# Antibody substitutions against an HTH arsR-type domain-containing protein

The target is a bacterial HTH arsR-type domain-containing protein: MKTNHLESAKVFKAFCDETRLAILEMLQSGEKCACVLLEEVEVGQSTLSHHMKILLESGVISARKEGKWTYYSINEQGRKRALGLLQAITETPMLTGEADEKCCEKESVL

Starting antibody Fv, with each chain numbered sequentially: VH: DVQLKQSGSSLVQPSQSLSVTCTVSGFSLSDYDVHWVRQSPGKGLEWLGVILDNGRTGYNAAFISRLSITKDNSKSQVFFKMNSLQARDTAIYYCARAGESILSRRLAEYWGQGTSVTVSS VL: DIQVTQTPSSLSASLGGKVTITCKTSQDIGLSVAWYQHKPGKGPRLLIHYAAFLNPGIPSRFSGSGSGRDYSFSISNLEPEDIATYYCLQHSGTPTFGGGTKLEIK

Predicted complex (target, then binder):
């Protein structure tokens, strides 16, 4: 109940967009610069920049600069973190007996 | 500060029951799970059961016939009772609160001091 | 029930060295493994959760890896305070500890 979800939600945002999934798929074959990504995903440069910011904030990709170019790649630690978070948030404990929570008793309003 | 304070050590006769009270402070029992784990010379650490924030329980199948975990949120107390103790149940018994994060909320993280239980003939 | 086999049962190593402990499970549990340190007179200490992620406050010389059925835990640059018994815990079903590994430092 008191779990902070803000940082975890940033991780999952990486996967909640068709363009970002396509970018991740492209990066499976190795690091790529922004110009290569821009040519293949058929979005405007500002739109791509927005997606790359979300992917970077998620930790699923990393960036490195070499001269004037920025190269993007899958971040293996970020990938593993995303898998761990998904498993943790959807995992259920082993329990015995009946569920003790009832549906809301708000009925017959009209 | 998160604290779990357990009732003191016990010397128990065979076939008798063990009761341990875990009194907590620094958090509400309505917000966190509490696990029970024991450490014995023969088996090391052994998970016994859990009571969730909502009051549901889960028990290790090897103990379910003789183990009961309950709590009183208003008193900040968790109650552990195990019946029919034998020599093999000689161990240190711990209560432990789960962690705060998504990665630790189902794992014992903050431990009581332990209750040493000796079962002798 | 999910069986957990932890090896070795004991280790002896030198200060500044590295040790590795393994756990194997009887079925695929993904990343649902934690590693605990247990010293006499204290409750266990959670070191690593979900196979690889350090609990806050745990030094980076502790590490974990693995998935599926095979998991590893390592301590680099061993220090005297690392003398303890180490346990893996699977928690995909009924939580089950491994048998433990007693670490001694020469």

All structures and binding effects described here are computed predictions, not measurements.

Step 1. VH G55N, Y59M and I102V come together. G55 has no steady target contact, Y59 grazes target M94 and T96, and I102, in CDR-H3, packs against target T3, H5, L85, A88 and I89. Would this variant bind less well than the starting design? Prediction: No, it would bind better, and all three substitutions are kept. V102 retains target L85 and I89, M59 grazes target T96, and N55 makes no steady contact. Valine may fit this hydrophobic patch more comfortably, but its effect is not isolated.

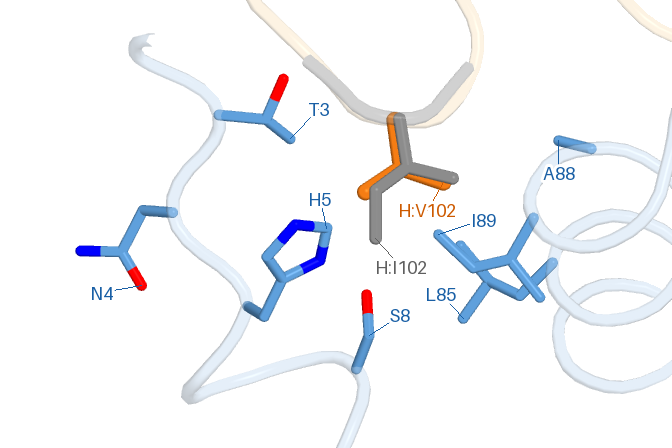
VH I102V, with the old side chain gray and the new one orange, near target T3, H5, L85, A88 and I89 in blue. Only one of the repeated predictions is pictured each time, with dashes for its possible hydrogen bonds; only those that persist from model to model count as bonds in the text.

Step 2. VH M59Y and V102I restore two starting residues, alongside VH L107F. M59 grazes target T96, V102 rests on target L85 and I89, and L107 has no steady contact. Is this combination deleterious to binding? Prediction: Yes, deleterious, and it is dropped. The bound structure is too uncertain to show why.

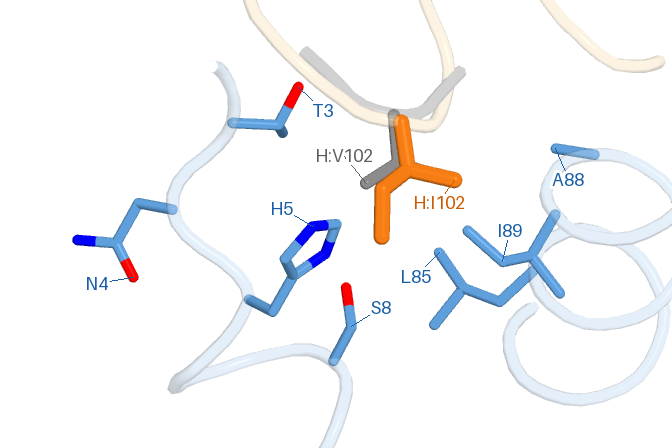
VH V102I near target T3, H5, L85, A88 and I89.

Step 3. VL S32I replaces a CDR-L1 serine that hydrogen-bonds to target Q87 and E91. Is that bad news for binding? Prediction: Yes, binding suffers, so serine stays. The new contacts cannot be placed reliably, but isoleucine is bulkier and lacks a hydroxyl, so it probably suits these polar partners poorly.

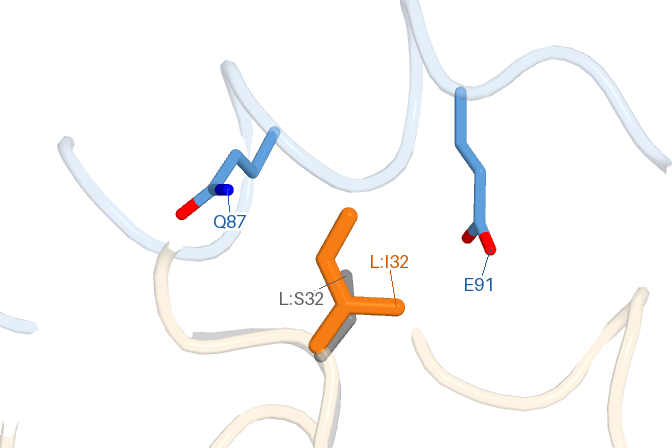
VL S32I beside target Q87 and E91.

Step 4. VH D31G joins VL I29V and S32E. D31 lies against target K2, the I29 backbone hydrogen-bonds to target Q87, and S32 bonds to target Q87 and E91. Does this set improve binding, or is it a liability? Prediction: It is a large liability and is discarded. No dependable structure emerges. Glutamate may repel target E91, though the other substitutions could contribute.

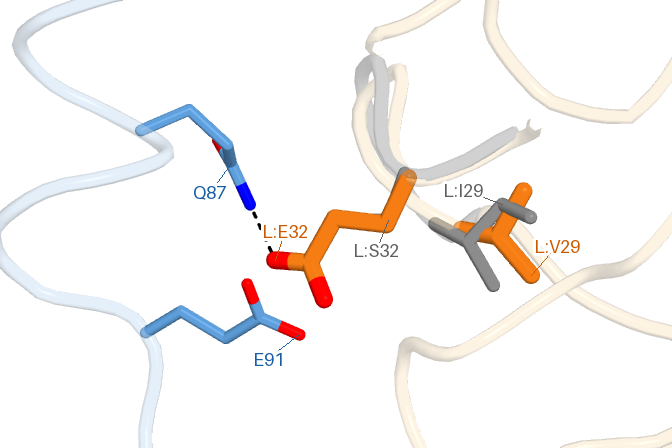
VL S32E and I29V beside target Q87 and E91.

Step 5. VH M59S and V102S replace a methionine grazing target T96 and a valine packed against target L85 and I89. Would they make binding worse or better? Prediction: Far worse, and neither is kept. The new contacts are uncertain. Small, polar serine plausibly covers the hydrophobic patch less well than valine, but M59S may share the blame.

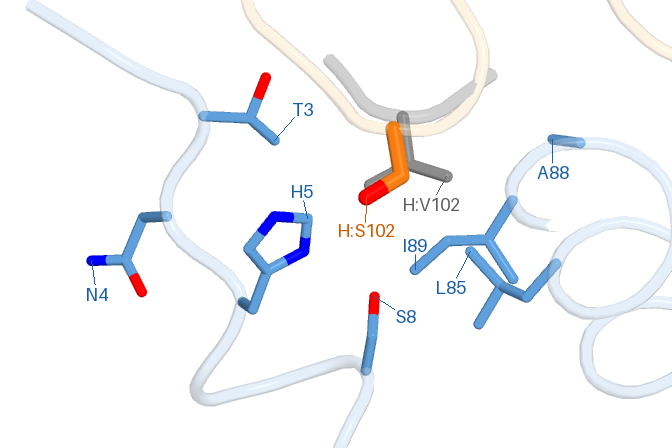
VH V102S near target T3, H5, L85, A88 and I89.

Step 6. VH T57K and S101L accompany VL Y50L. T57 hydrogen-bonds through its backbone to target T96, S101 brushes target T3, and Y50, in CDR-L2, rests on target A88 and hydrogen-bonds to target E91. Where does this variant land relative to the best design so far? Prediction: Below it, so it is set aside. K57 keeps the backbone bonds, L101 has no steady contact, and L50 meets target G84 instead. Losing the tyrosine's bond to target E91 is one likely cost.

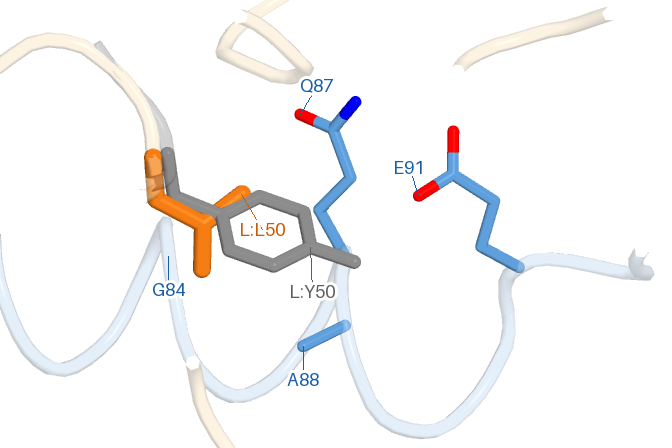
VL Y50L near target G84, Q87, A88 and E91.

Step 7. VH R56L and T57S alter CDR-H2. R56 lies against target L95 and A99 and hydrogen-bonds to the backbone of target G97, while the T57 backbone bonds to target T96. Would this variant bind less well than the best design so far? Prediction: Yes, less well, and it is dropped. L56 preserves the packing and S57 the backbone bonds, but the bond to target G97 disappears. Arginine's polar tip may therefore matter, although T57S is not ruled out.

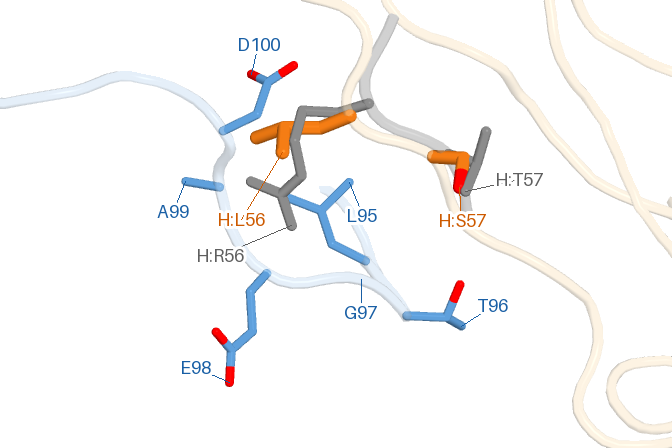
VH R56L and T57S along target L95 through D100.

Step 8. VH G58M and R106G come with VL Y50S. G58 lightly touches target M94, L95 and T96, R106 brushes target M1 and P93, and Y50 engages target A88 and E91. Are these substitutions deleterious to binding? Prediction: Yes, severely, and none is kept. With no reliable structure, the causes are guesses: methionine may crowd the target loop, while the other substitutions remove large side chains from the interface.

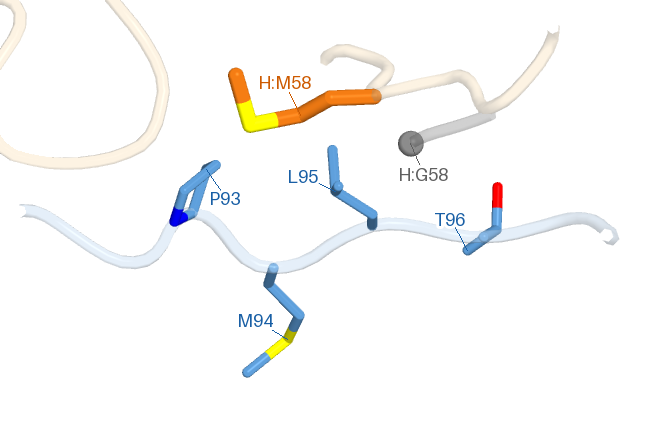
VH G58M beside target P93 through T96.

Step 9. VL G30W, F53L and G93N span all three light-chain CDRs. G30 grazes target Q87, F53 packs against target K80 and R81, and G93 grazes target M94. Is this bad news for binding? Prediction: No, it is neutral news, and the set is not adopted. L53 keeps the packing, N93 has no steady contact, and the W30 backbone bonds to target Q87. VL I29 and L31 lose their backbone bonds to that glutamine, and L31 leaves target L83. Meanwhile, VH L103 and VL Y50 gain target G84, and VH R56 bonds to the backbone of target E98. Gains and losses may cancel.

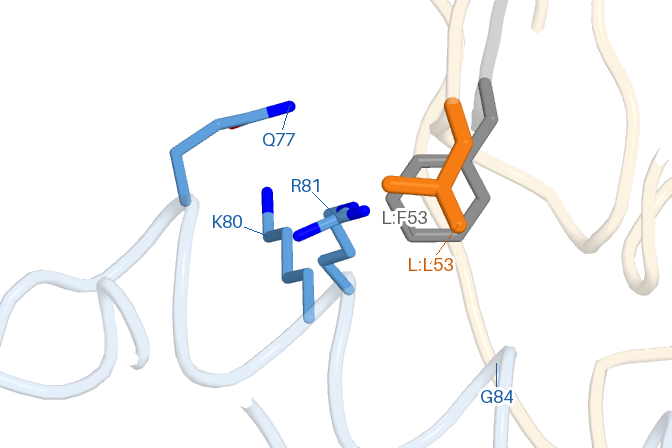
VL F53L near target Q77, K80, R81 and G84.

Step 10. VL V33L changes a CDR-L1 residue with no steady target contact. Does it improve binding, or is it a liability? Prediction: Neither; it is neutral, and valine stays. Leucine makes no steady contact either, which probably explains the indifference.

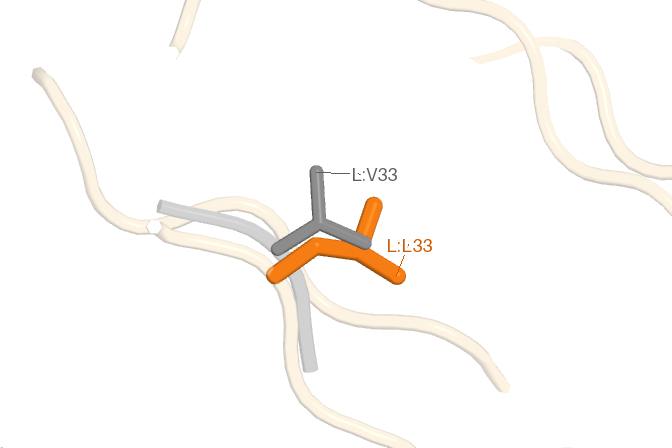
VL V33L, with no target residue close enough to draw.

Step 11. VH D33Y and R105N change CDR-H1 and CDR-H3. D33 has no steady contact, and R105 rests on target M1. Would the pair make binding worse or better? Prediction: Better, and both are carried forward. Y33 and N105 both pack against target M1, and N105 hydrogen-bonds to target T3. VH H35 and V50 gain target M94 and VH R106 gains target E91, while VH I64 loses target T96. The added packing and hydrogen bond probably help, though neither substitution can take sole credit.

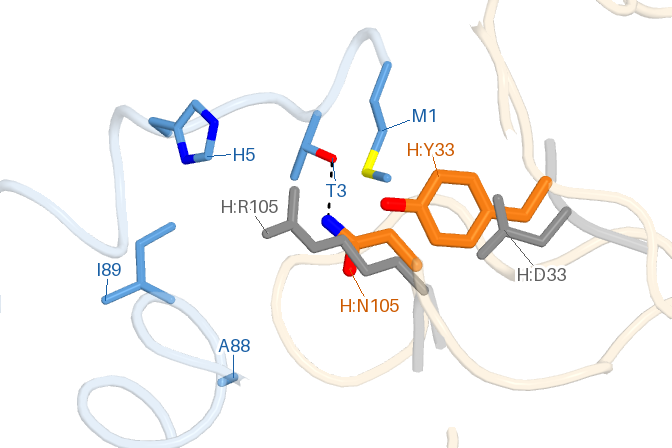
VH R105N and D33Y near target M1, T3, H5, A88 and I89.

Step 12. VH M59Y changes a CDR-H2 residue whose backbone now hydrogen-bonds to target T96. Where does this variant land relative to the best design so far? Prediction: On par, so methionine stays. Tyrosine makes the same bond, and a backbone contact plausibly tolerates either side chain.

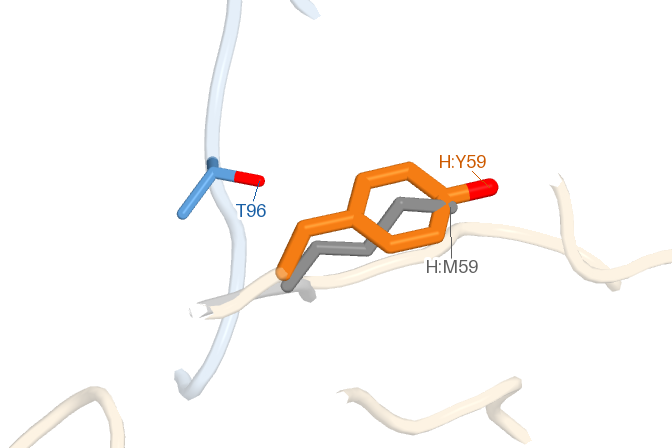
VH M59Y beside target T96.

Step 13. VL F53L returns alone, replacing the CDR-L2 ring that lies against target K80 and R81. Would this variant bind less well than the best design so far? Prediction: No, it would bind better, and leucine is kept. L53 holds both contacts, and VL Y50 gains target G84. The smaller side chain may let the loop settle against the helix. In step 9, the accompanying substitutions or the different background may mask this benefit.

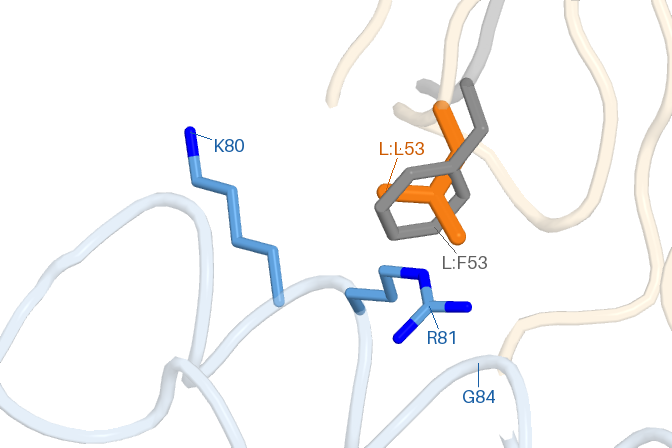
VL F53L near target K80, R81 and G84.

Step 14. VH L52I joins VL S32N and L53Y. L52 rests on target L95, S32 hydrogen-bonds to target Q87 and E91, and L53 meets target K80 and R81. Is this bad news for binding? Prediction: Yes, binding suffers greatly, and all three are dropped. The complex cannot be modelled with confidence. Asparagine, though polar, may be too large for the serine's site, but altered branching at VH 52 or a ring at VL 53 could also hurt.

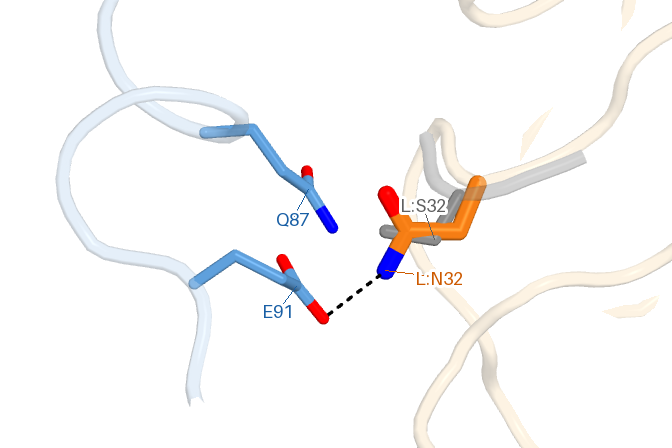
VL S32N beside target Q87 and E91.

Step 15. VH E109A and VL P95A change CDR-H3 and CDR-L3. E109 has no steady contact, and P95 packs against target M94. Does the pair improve binding, or is it a liability? Prediction: It improves binding, and both are kept. A109 makes no steady contact, A95 only grazes target M94, and VH V50 loses that methionine. However, VH G58 gains a backbone-to-backbone hydrogen bond with target M94, and VH R106 forms a salt bridge with target E91. Removing the glutamate may free the arginine, or removing the proline may let the loops adjust.

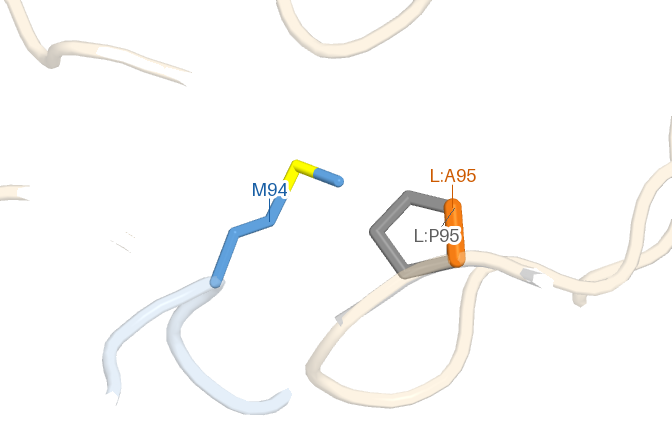
VL P95A beside target M94.

The best design overall comes from step 15 and carries VH D33Y, G55N, Y59M, I102V, R105N and E109A with VL F53L and P95A. It is predicted to bind far better than the start, with moderate confidence in its modelled interface.

Final design: VH: DVQLKQSGSSLVQPSQSLSVTCTVSGFSLSDYYVHWVRQSPGKGLEWLGVILDNNRTGMNAAFISRLSITKDNSKSQVFFKMNSLQARDTAIYYCARAGESVLSNRLAAYWGQGTSVTVSS VL: DIQVTQTPSSLSASLGGKVTITCKTSQDIGLSVAWYQHKPGKGPRLLIHYAALLNPGIPSRFSGSGSGRDYSFSISNLEPEDIATYYCLQHSGTATFGGGTKLEIK

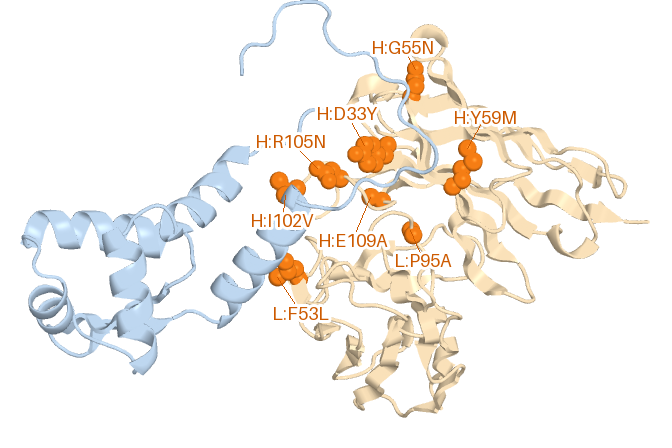
The whole final complex, with the target pale blue, the binder pale orange and side chains that differ from the start as orange spheres.

What does this target want from a binder? Around target Q87 and E91, the predictions favor well-placed polar groups: a small hydroxyl side chain at VL 32, tyrosine at VL 50 and arginine at VH 106, with VL H91 adding a hydrogen bond. Along the same helix, they favor aliphatic packing, with VH V102 and L103 on target L85, VL L31 on target L83, and leucine rather than phenylalanine at VL 53 against target K80 and R81.

On the following target loop, the favored design uses the backbone of VH 57 through 59 to hydrogen-bond to target M94 and T96, while VH L52 and R56 cover target L95. The rings of VH Y33 and H35 end up against target M94, and VH N105 offers a polar partner to target T3 near the N-terminus.

The predictions argue most directly against isoleucine at VL 32, and every variant that replaces that serine fares worse. More tentatively, since these changes come only in combinations, they discourage serine at VH 102, bulk at VH 58, and giving up VL Y50 or the arginines at VH 56 and 106.